Q: The target is the MI domain of Arabidopsis MA3 domain-containing translation regulatory factor 3: EVKKKIADILNEYVETGETYEACRCVRELGVSFFHHEVVKRALVTALENHAAEAPVLKLLNEAASENLISSSQMVKGFSRLRESLDDLALDIPSARTKFGLIVPKAVSGGWLDASFGYPSGE

The starting binder is a nanobody: DVQLVESGGGLVQPGGSLRLSCAASGFDISNYIMGWFRQAPGKEREFIGAITPVGGVAWYAYSEKGRFTISRDNSKNTLYLQMNSLRPEDTAVYYCAALSLSSLSVSDIDYWGQGTLVTVSS

Folding the sequences together gives this model.
Amino acid sequence: EVKKKIADILNEYVETGETYEACRCVRELGVSFFHHEVVKRALVTALENHAAEAPVLKLLNEAASENLISSSQMVKGFSRLRESLDDLALDIPSARTKFGLIVPKAVSGGWLDASFGYPSGE
Amino acid sequence: DVQLVESGGGLVQPGGSLRLSCAASGFDISNYIMGWFRQAPGKEREFIGAITPVGGVAWYAYSEKGRFTISRDNSKNTLYLQMNSLRPEDTAVYYCAALSLSSLSVSDIDYWGQGTLVTVSS
Repeated sequence: EVKKKIADILNEYVETGETYEACRCVRELGVSFFHHEVVKRALVTALENHAAEAPVLKLLNEAASENLISSSQMVKGFSRLRESLDDLALDIPSARTKFGLIVPKAVSGGWLDASFGYPSGE
Repeated sequence: DVQLVESGGGLVQPGGSLRLSCAASGFDISNYIMGWFRQAPGKEREFIGAITPVGGVAWYAYSEKGRFTISRDNSKNTLYLQMNSLRPEDTAVYYCAALSLSSLSVSDIDYWGQGTLVTVSS
């Protein structure tokens, strides 16, 4: 089903580093309303695997810049991961730290809406 | 030559407030995600929050529940942590950290401060 296809796309991507091909595969899924699952799964992969951090950030940046994954789906994916963060941290001790640093990096890169973060006393 | 120096720590009563500063030298924080961490006696280092290089968008660890505010002043090359409603469990050494926007990974913090001790006790 779709979740398995998403997992297969991401596993292949981490192995090959082929960002264009990964984006093509995501586009061919034809399920833009479910792109938030791509986002969440990619982020979990980055949390679990240090070597996957850079490839995942590159993929999400590219998907946003191509308008493949919409801003609302990016926010939804990040939100879904946030909901799981306490559970993920049980198995991944660095999960909170990594997620906390990915958020400002994504906002600075323009692929995550700043509404997800909290503005400081500007 | 690169240095992050925290200051503003000390002894404070429960319910009190402190403002920590982190002065950077040898590099310009304007291209860095800046973060605060703390380490209580006998515990692992804990992520507090981080803030984008420009725009002042911050993300905070859940445990803070709005008591802490991160800000930065790039013109003074300084990061701040305002801590309110302090409790004994906030007793820890507080560290600032810098992660370059150009970094390929969020796991590899570029620079760490030496730390400043905050003690919350009657």

How does it sit?

A: All structures and binding outcomes here are computed predictions, not assay results. Numbering is sequential along each chain, without an antibody scheme.

The binder's CDR2 lays Trp59 against target Arg82, Phe99, Gly100, Val103 and Phe116, while its Gly56 and Ala58 pair backbones with target Ser120 and Tyr118. Framework Phe37 and Phe47 cover target Thr97. CDR3 hydrogen-bonds to target His50, Glu53 and Lys105.

Q: After L104T+S105Y+S107L, does the binder attach better?

A: No, it is predicted to attach less well. In CDR3, Thr104 stays peripheral, Tyr105 reaches the target's Ala54 to Asn61 stretch, and Leu107 meets target Leu101 and Ile102. Both serines' hydrogen bonds to target Glu53 vanish and the binder shifts, but no single mutation can be blamed.

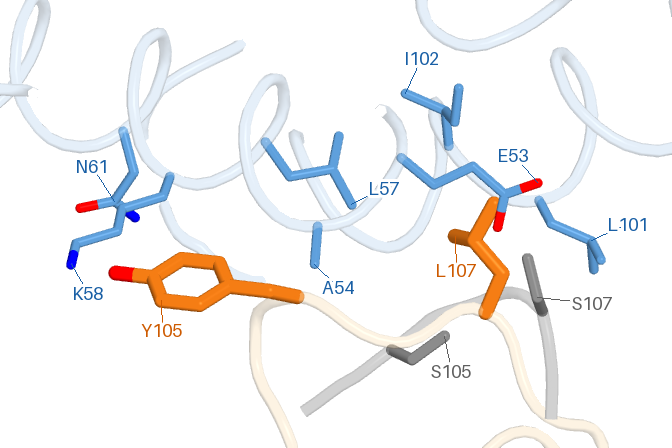
S105Y and S107L near target Glu53, Ala54 and Ile102, with old side chains gray (overlaid on the new pose), new ones orange and target residues blue. Dashes in these pictures mark polar contacts in a single prediction; the text counts only contacts that most of the models share.

Q: Does I51L make it stick better?

A: No, predicted binding worsens. This CDR2 residue only grazes target Ser120 either way. Its neighbor Thr52 loses contact with target Pro104 and Val107, suggesting an indirect cost.

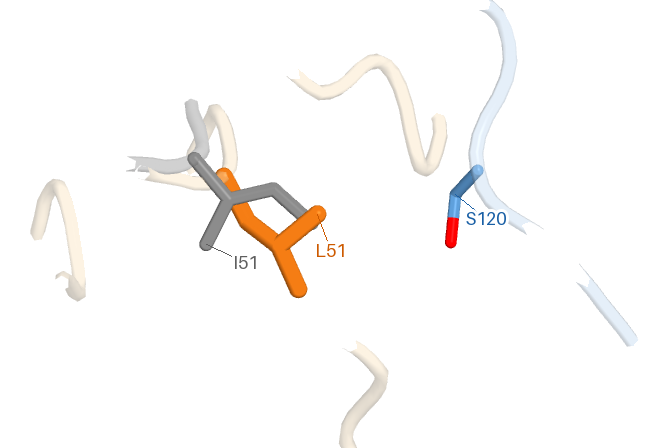
I51L beside target Ser120.

Q: Would V57I+S105Y+S107L hurt?

A: No, the prediction shows no real effect, so the parent sequence stays. Binder Ile57 keeps target Ala114 and Gly117 but loses Val107. Binder Tyr105 and Leu107 again trade bonds to target Glu53 for packing, and the tyrosine bonds to target Asn61. Gains and losses may cancel.

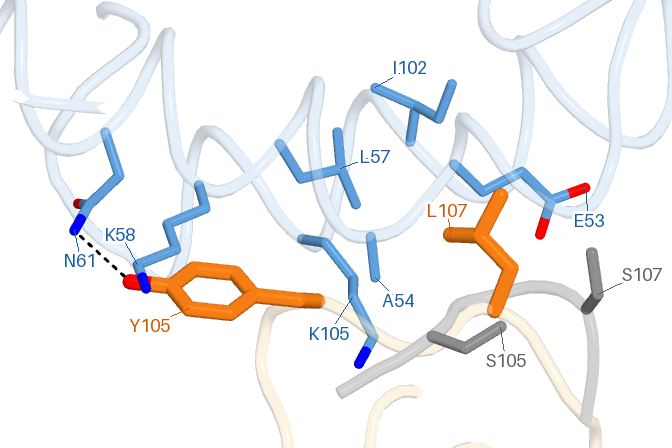
S105Y and S107L near target Glu53, Asn61 and Ile102, with the old binder overlaid on the new pose.

Q: Would a G56H+L104W+I109F variant lose grip?

A: Yes, its modelled grip loosens. Binder His56 keeps the backbone pairing and adds target Glu122, Trp104 lies on target Ala54 and Leu57, and Phe109 meets target Leu101. Losses elsewhere, including a CDR3 bond to target Lys105, may outweigh these additions.

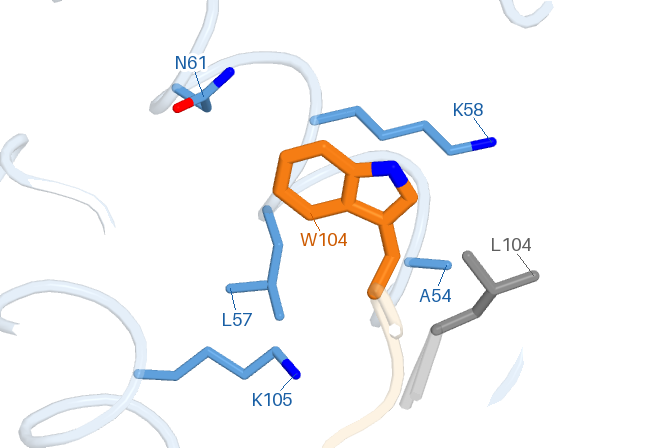
L104W beside target Ala54, Leu57, Lys58 and Asn61.

Q: Is binding gained or reduced with T52F+G56N+L104Y?

A: Greatly reduced, by prediction. Binder Phe52 keeps the threonine's partners, and Tyr104 gains packing and a bond to target Asn61. Binder Asn56, however, loses the backbone pairing with target Ser120, a plausible cause that this trial cannot isolate.

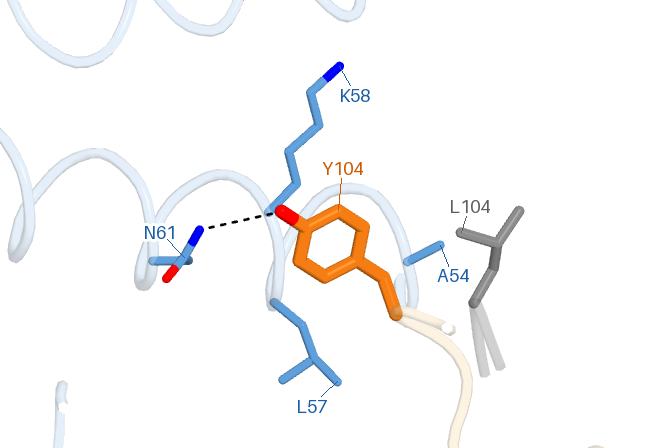
L104Y beside target Ala54, Leu57, Lys58 and Asn61.

Q: Does W59E+L101E+V106T improve recognition?

A: Yes, predicted recognition improves, and this becomes the parent sequence. Binder Glu59 gives up some of tryptophan's packing for a salt bridge with the target's positive Arg82. In CDR3, Glu101 adds a hydrogen bond to target Ser108 and Thr106 one to target Glu53, though Ser107 loses its own bonds to that glutamate.

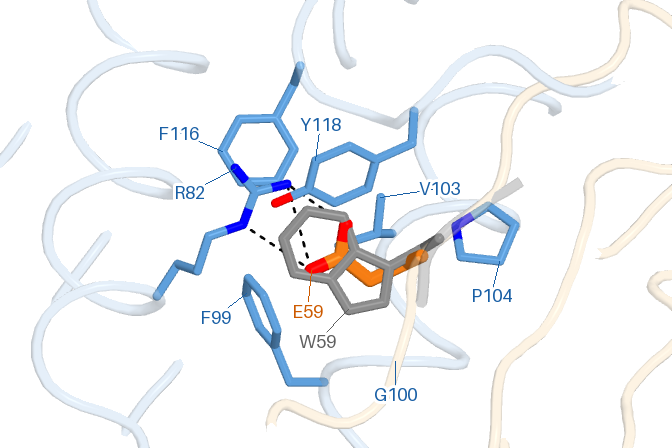
W59E among target Arg82, Phe99, Val103 and Phe116.

Q: After T106V, does it attach better?

A: Yes, slightly better in the model, and the reversion is carried forward. Binder Val106 regains target Lys98, and binder Ser107 recovers its bonds to target Glu53. Valine may better suit the nonpolar surface of target Leu101 and Ile102. The previous gain therefore seems to come from W59E, L101E or both.

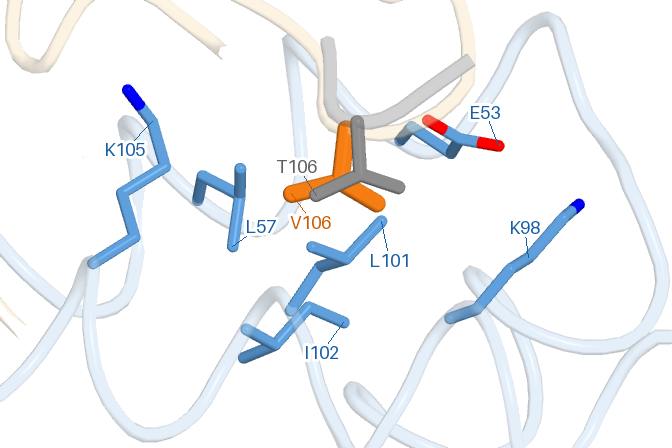
T106V near target Glu53, Lys98, Leu101 and Ile102.

Q: Does S107L make it stick better?

A: No, predicted binding stays roughly level, and serine is kept. Leucine exchanges hydrogen bonds to target His50 and Glu53 for packing that includes target Leu101 and Ile102, apparently an even trade.

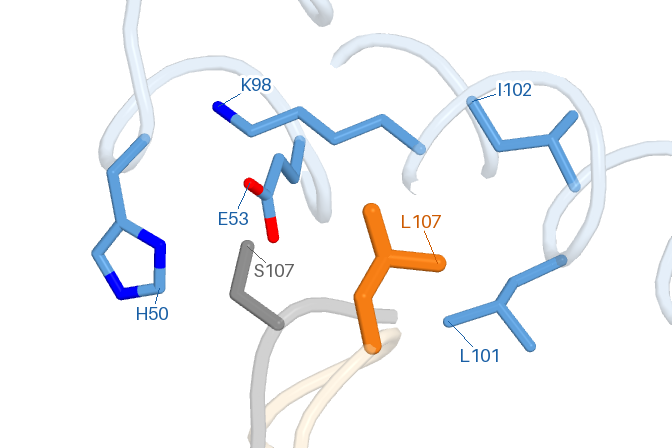
S107L near target His50, Glu53, Leu101 and Ile102.

Q: Would V106Q hurt?

A: Yes, it is predicted to hurt. Valine's backbone bond to target Glu53 and its packing disappear, and glutamine finds no lasting partner. A longer, polar side chain probably fits this nonpolar patch poorly.

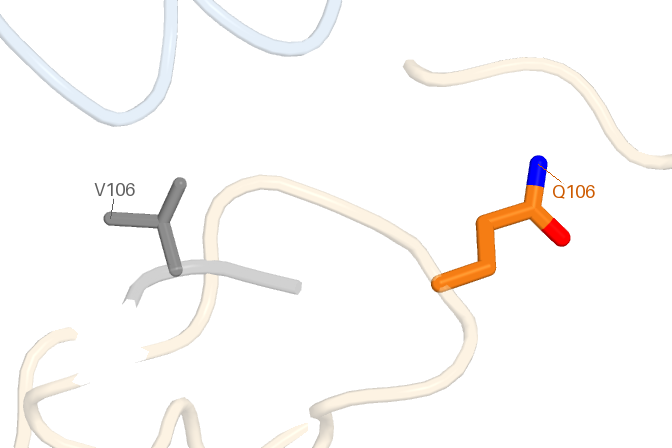
V106Q with the old binder overlaid on the new pose and no target residue near enough to draw.

Q: Would A50F+P53Q+S107N lose grip?

A: Yes, its predicted grip loosens sharply. In CDR2, Phe50 presses on target Thr97, Gly100 and Leu101, and Gln53 bonds to target Ser108, which proline rested against. Binder Asn107 loses serine's hydrogen bonds. Binder Phe47 also leaves target Leu101, so the added ring may crowd it.

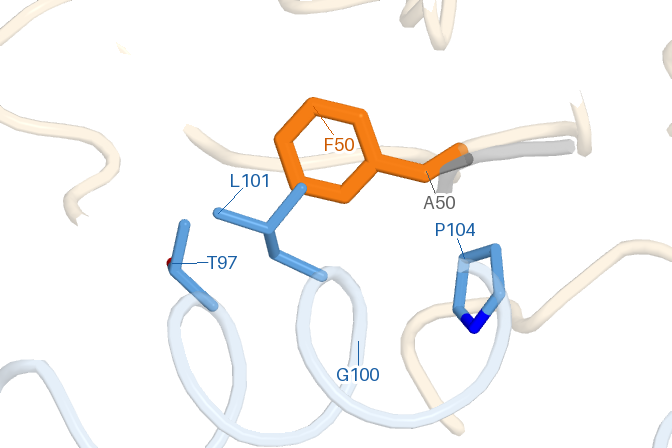
A50F against target Thr97, Gly100, Leu101 and Pro104.

Q: Is binding gained or reduced with E59W?

A: Reduced, the prediction says. Tryptophan touches more of the target, including Phe99, Phe116 and Tyr118, but forfeits the Arg82 salt bridge. This lone reversion supports a contribution from binder Glu59 to the earlier gain.

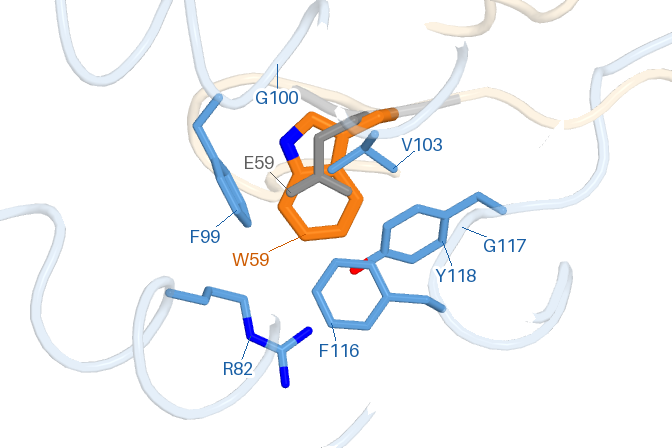
E59W among target Arg82, Phe99, Phe116 and Tyr118.

Q: Does I33A+T52A+V106N improve recognition?

A: No, predicted recognition is far worse, and the binder cannot be placed reliably. In the parent sequence, Ile33 and Thr52 both lean on target Pro104, and Val106 on target Leu101 and Ile102. Trimming two side chains and making the third polar plausibly removes that support.

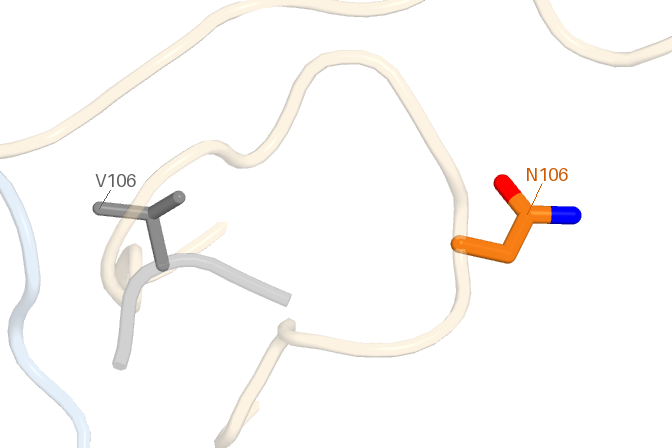
V106N with the old binder overlaid on the new pose and no target residue within drawing range.

Q: After G56S, does it attach better?

A: No, it is expected to attach far less well. Binder position 56 loses its backbone bond to target Ser120, and binder Ala58 switches from target Tyr118 to Gly117. Glycine may allow a backbone shape that favors the pairing, although histidine retained the Ser120 bond earlier.

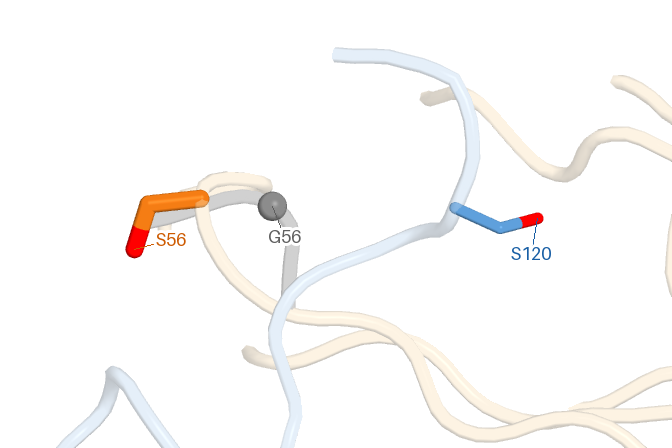
G56S beside target Ser120.

Q: Does E59W+S103G+S105Y make it stick better?

A: No, computed binding is much worse. Binder Trp59 again removes the salt bridge, Gly103 loses a backbone bond to target Lys105, and Tyr105 rests on target Ala54 instead of Glu53. Since E59W alone costs less, the CDR3 mutations probably add to the harm.

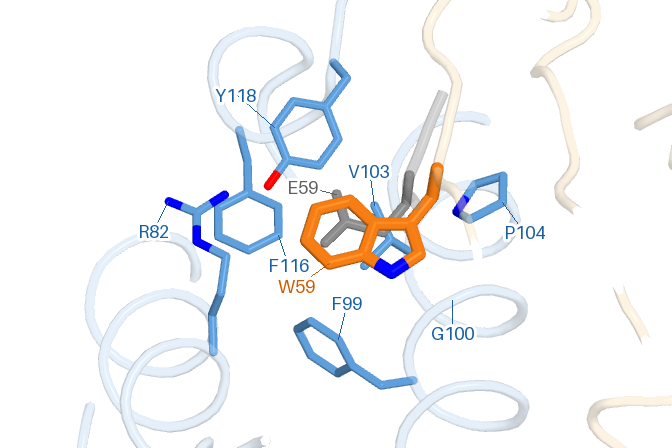
E59W near target Arg82, Phe99, Pro104 and Phe116.

Q: Would E59Y+S103R+S105Y hurt?

A: No, it is predicted to help slightly, and all three enter the parent sequence. Binder Tyr59 replaces the salt bridge with packing against target Arg82, Phe99 and Phe116. In CDR3, Arg103 keeps the backbone bond to target Lys105, and Tyr105 spreads over target His50, Ala51, Glu53 and Ala54. Their contributions cannot be separated.

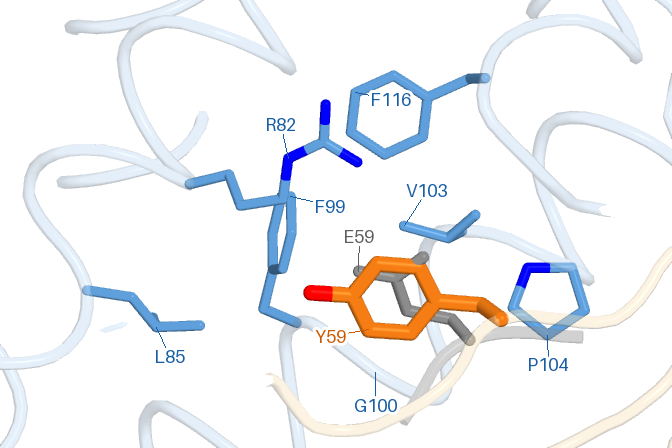
E59Y among target Arg82, Leu85, Phe99 and Phe116.

Q: Would a Y59W variant lose grip?

A: Yes, its modelled grip loosens greatly. Both rings touch the same target residues, so the contacts do not explain the size of the drop. The bulkier tryptophan may simply fit less comfortably.

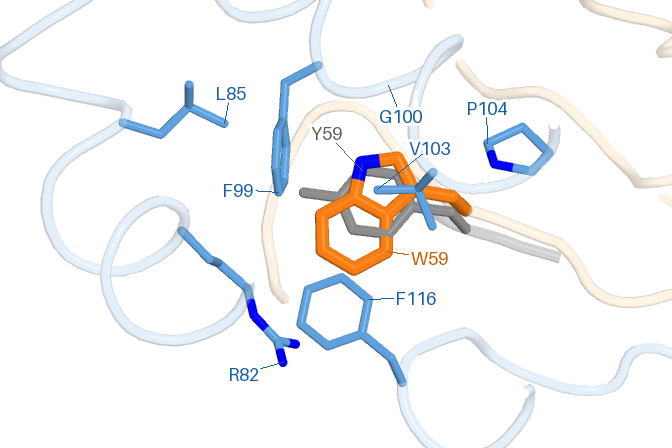
Y59W among target Arg82, Leu85, Phe99 and Phe116.

Q: Which design is best overall?

A: The one carrying W59Y+L101E+S103R+S105Y, predicted to bind far better than the start, with a confidently modelled interface: DVQLVESGGGLVQPGGSLRLSCAASGFDISNYIMGWFRQAPGKEREFIGAITPVGGVAYYAYSEKGRFTISRDNSKNTLYLQMNSLRPEDTAVYYCAALSESRLYVSDIDYWGQGTLVTVSS

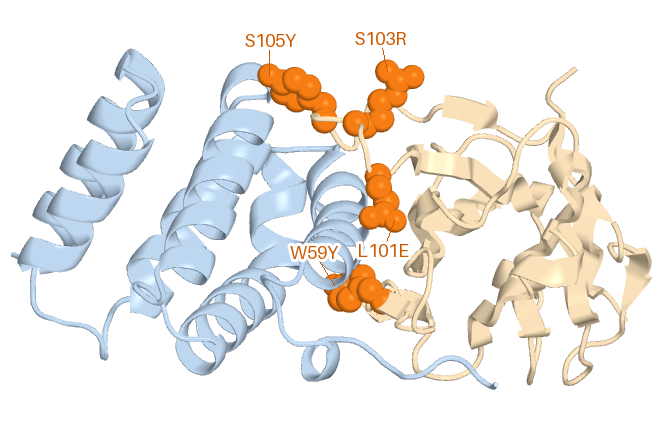
The final complex, with the target pale blue, the binder pale orange and side chains that differ from the start as orange spheres.

Q: What does this target want from a binder?

A: At binder position 59, facing target Arg82 and its hydrophobic neighbors, the predictions favor tyrosine for packing or glutamate for a salt bridge over tryptophan. They favor Gly56 for backbone pairing with target Ser120, Ile51 nearby in CDR2, and a compact, nonpolar Val106 against target Leu101 and Ile102.

Binder Glu101, bonding to target Ser108, belongs to the favored design along with Arg103 and Tyr105, though none is assessed singly. Binder position 107 accepts serine or leucine, while Ile33, Phe37, Phe47 and Thr52 supply packing that the best design retains.

The predictions disfavor serine at binder position 56, glutamine at 106, and the combinations that trim 33 and 52 or put aromatic rings at 50 or 104. Extra contact alone is a poor guide here, especially when it comes at the expense of the existing backbone bonds and packing.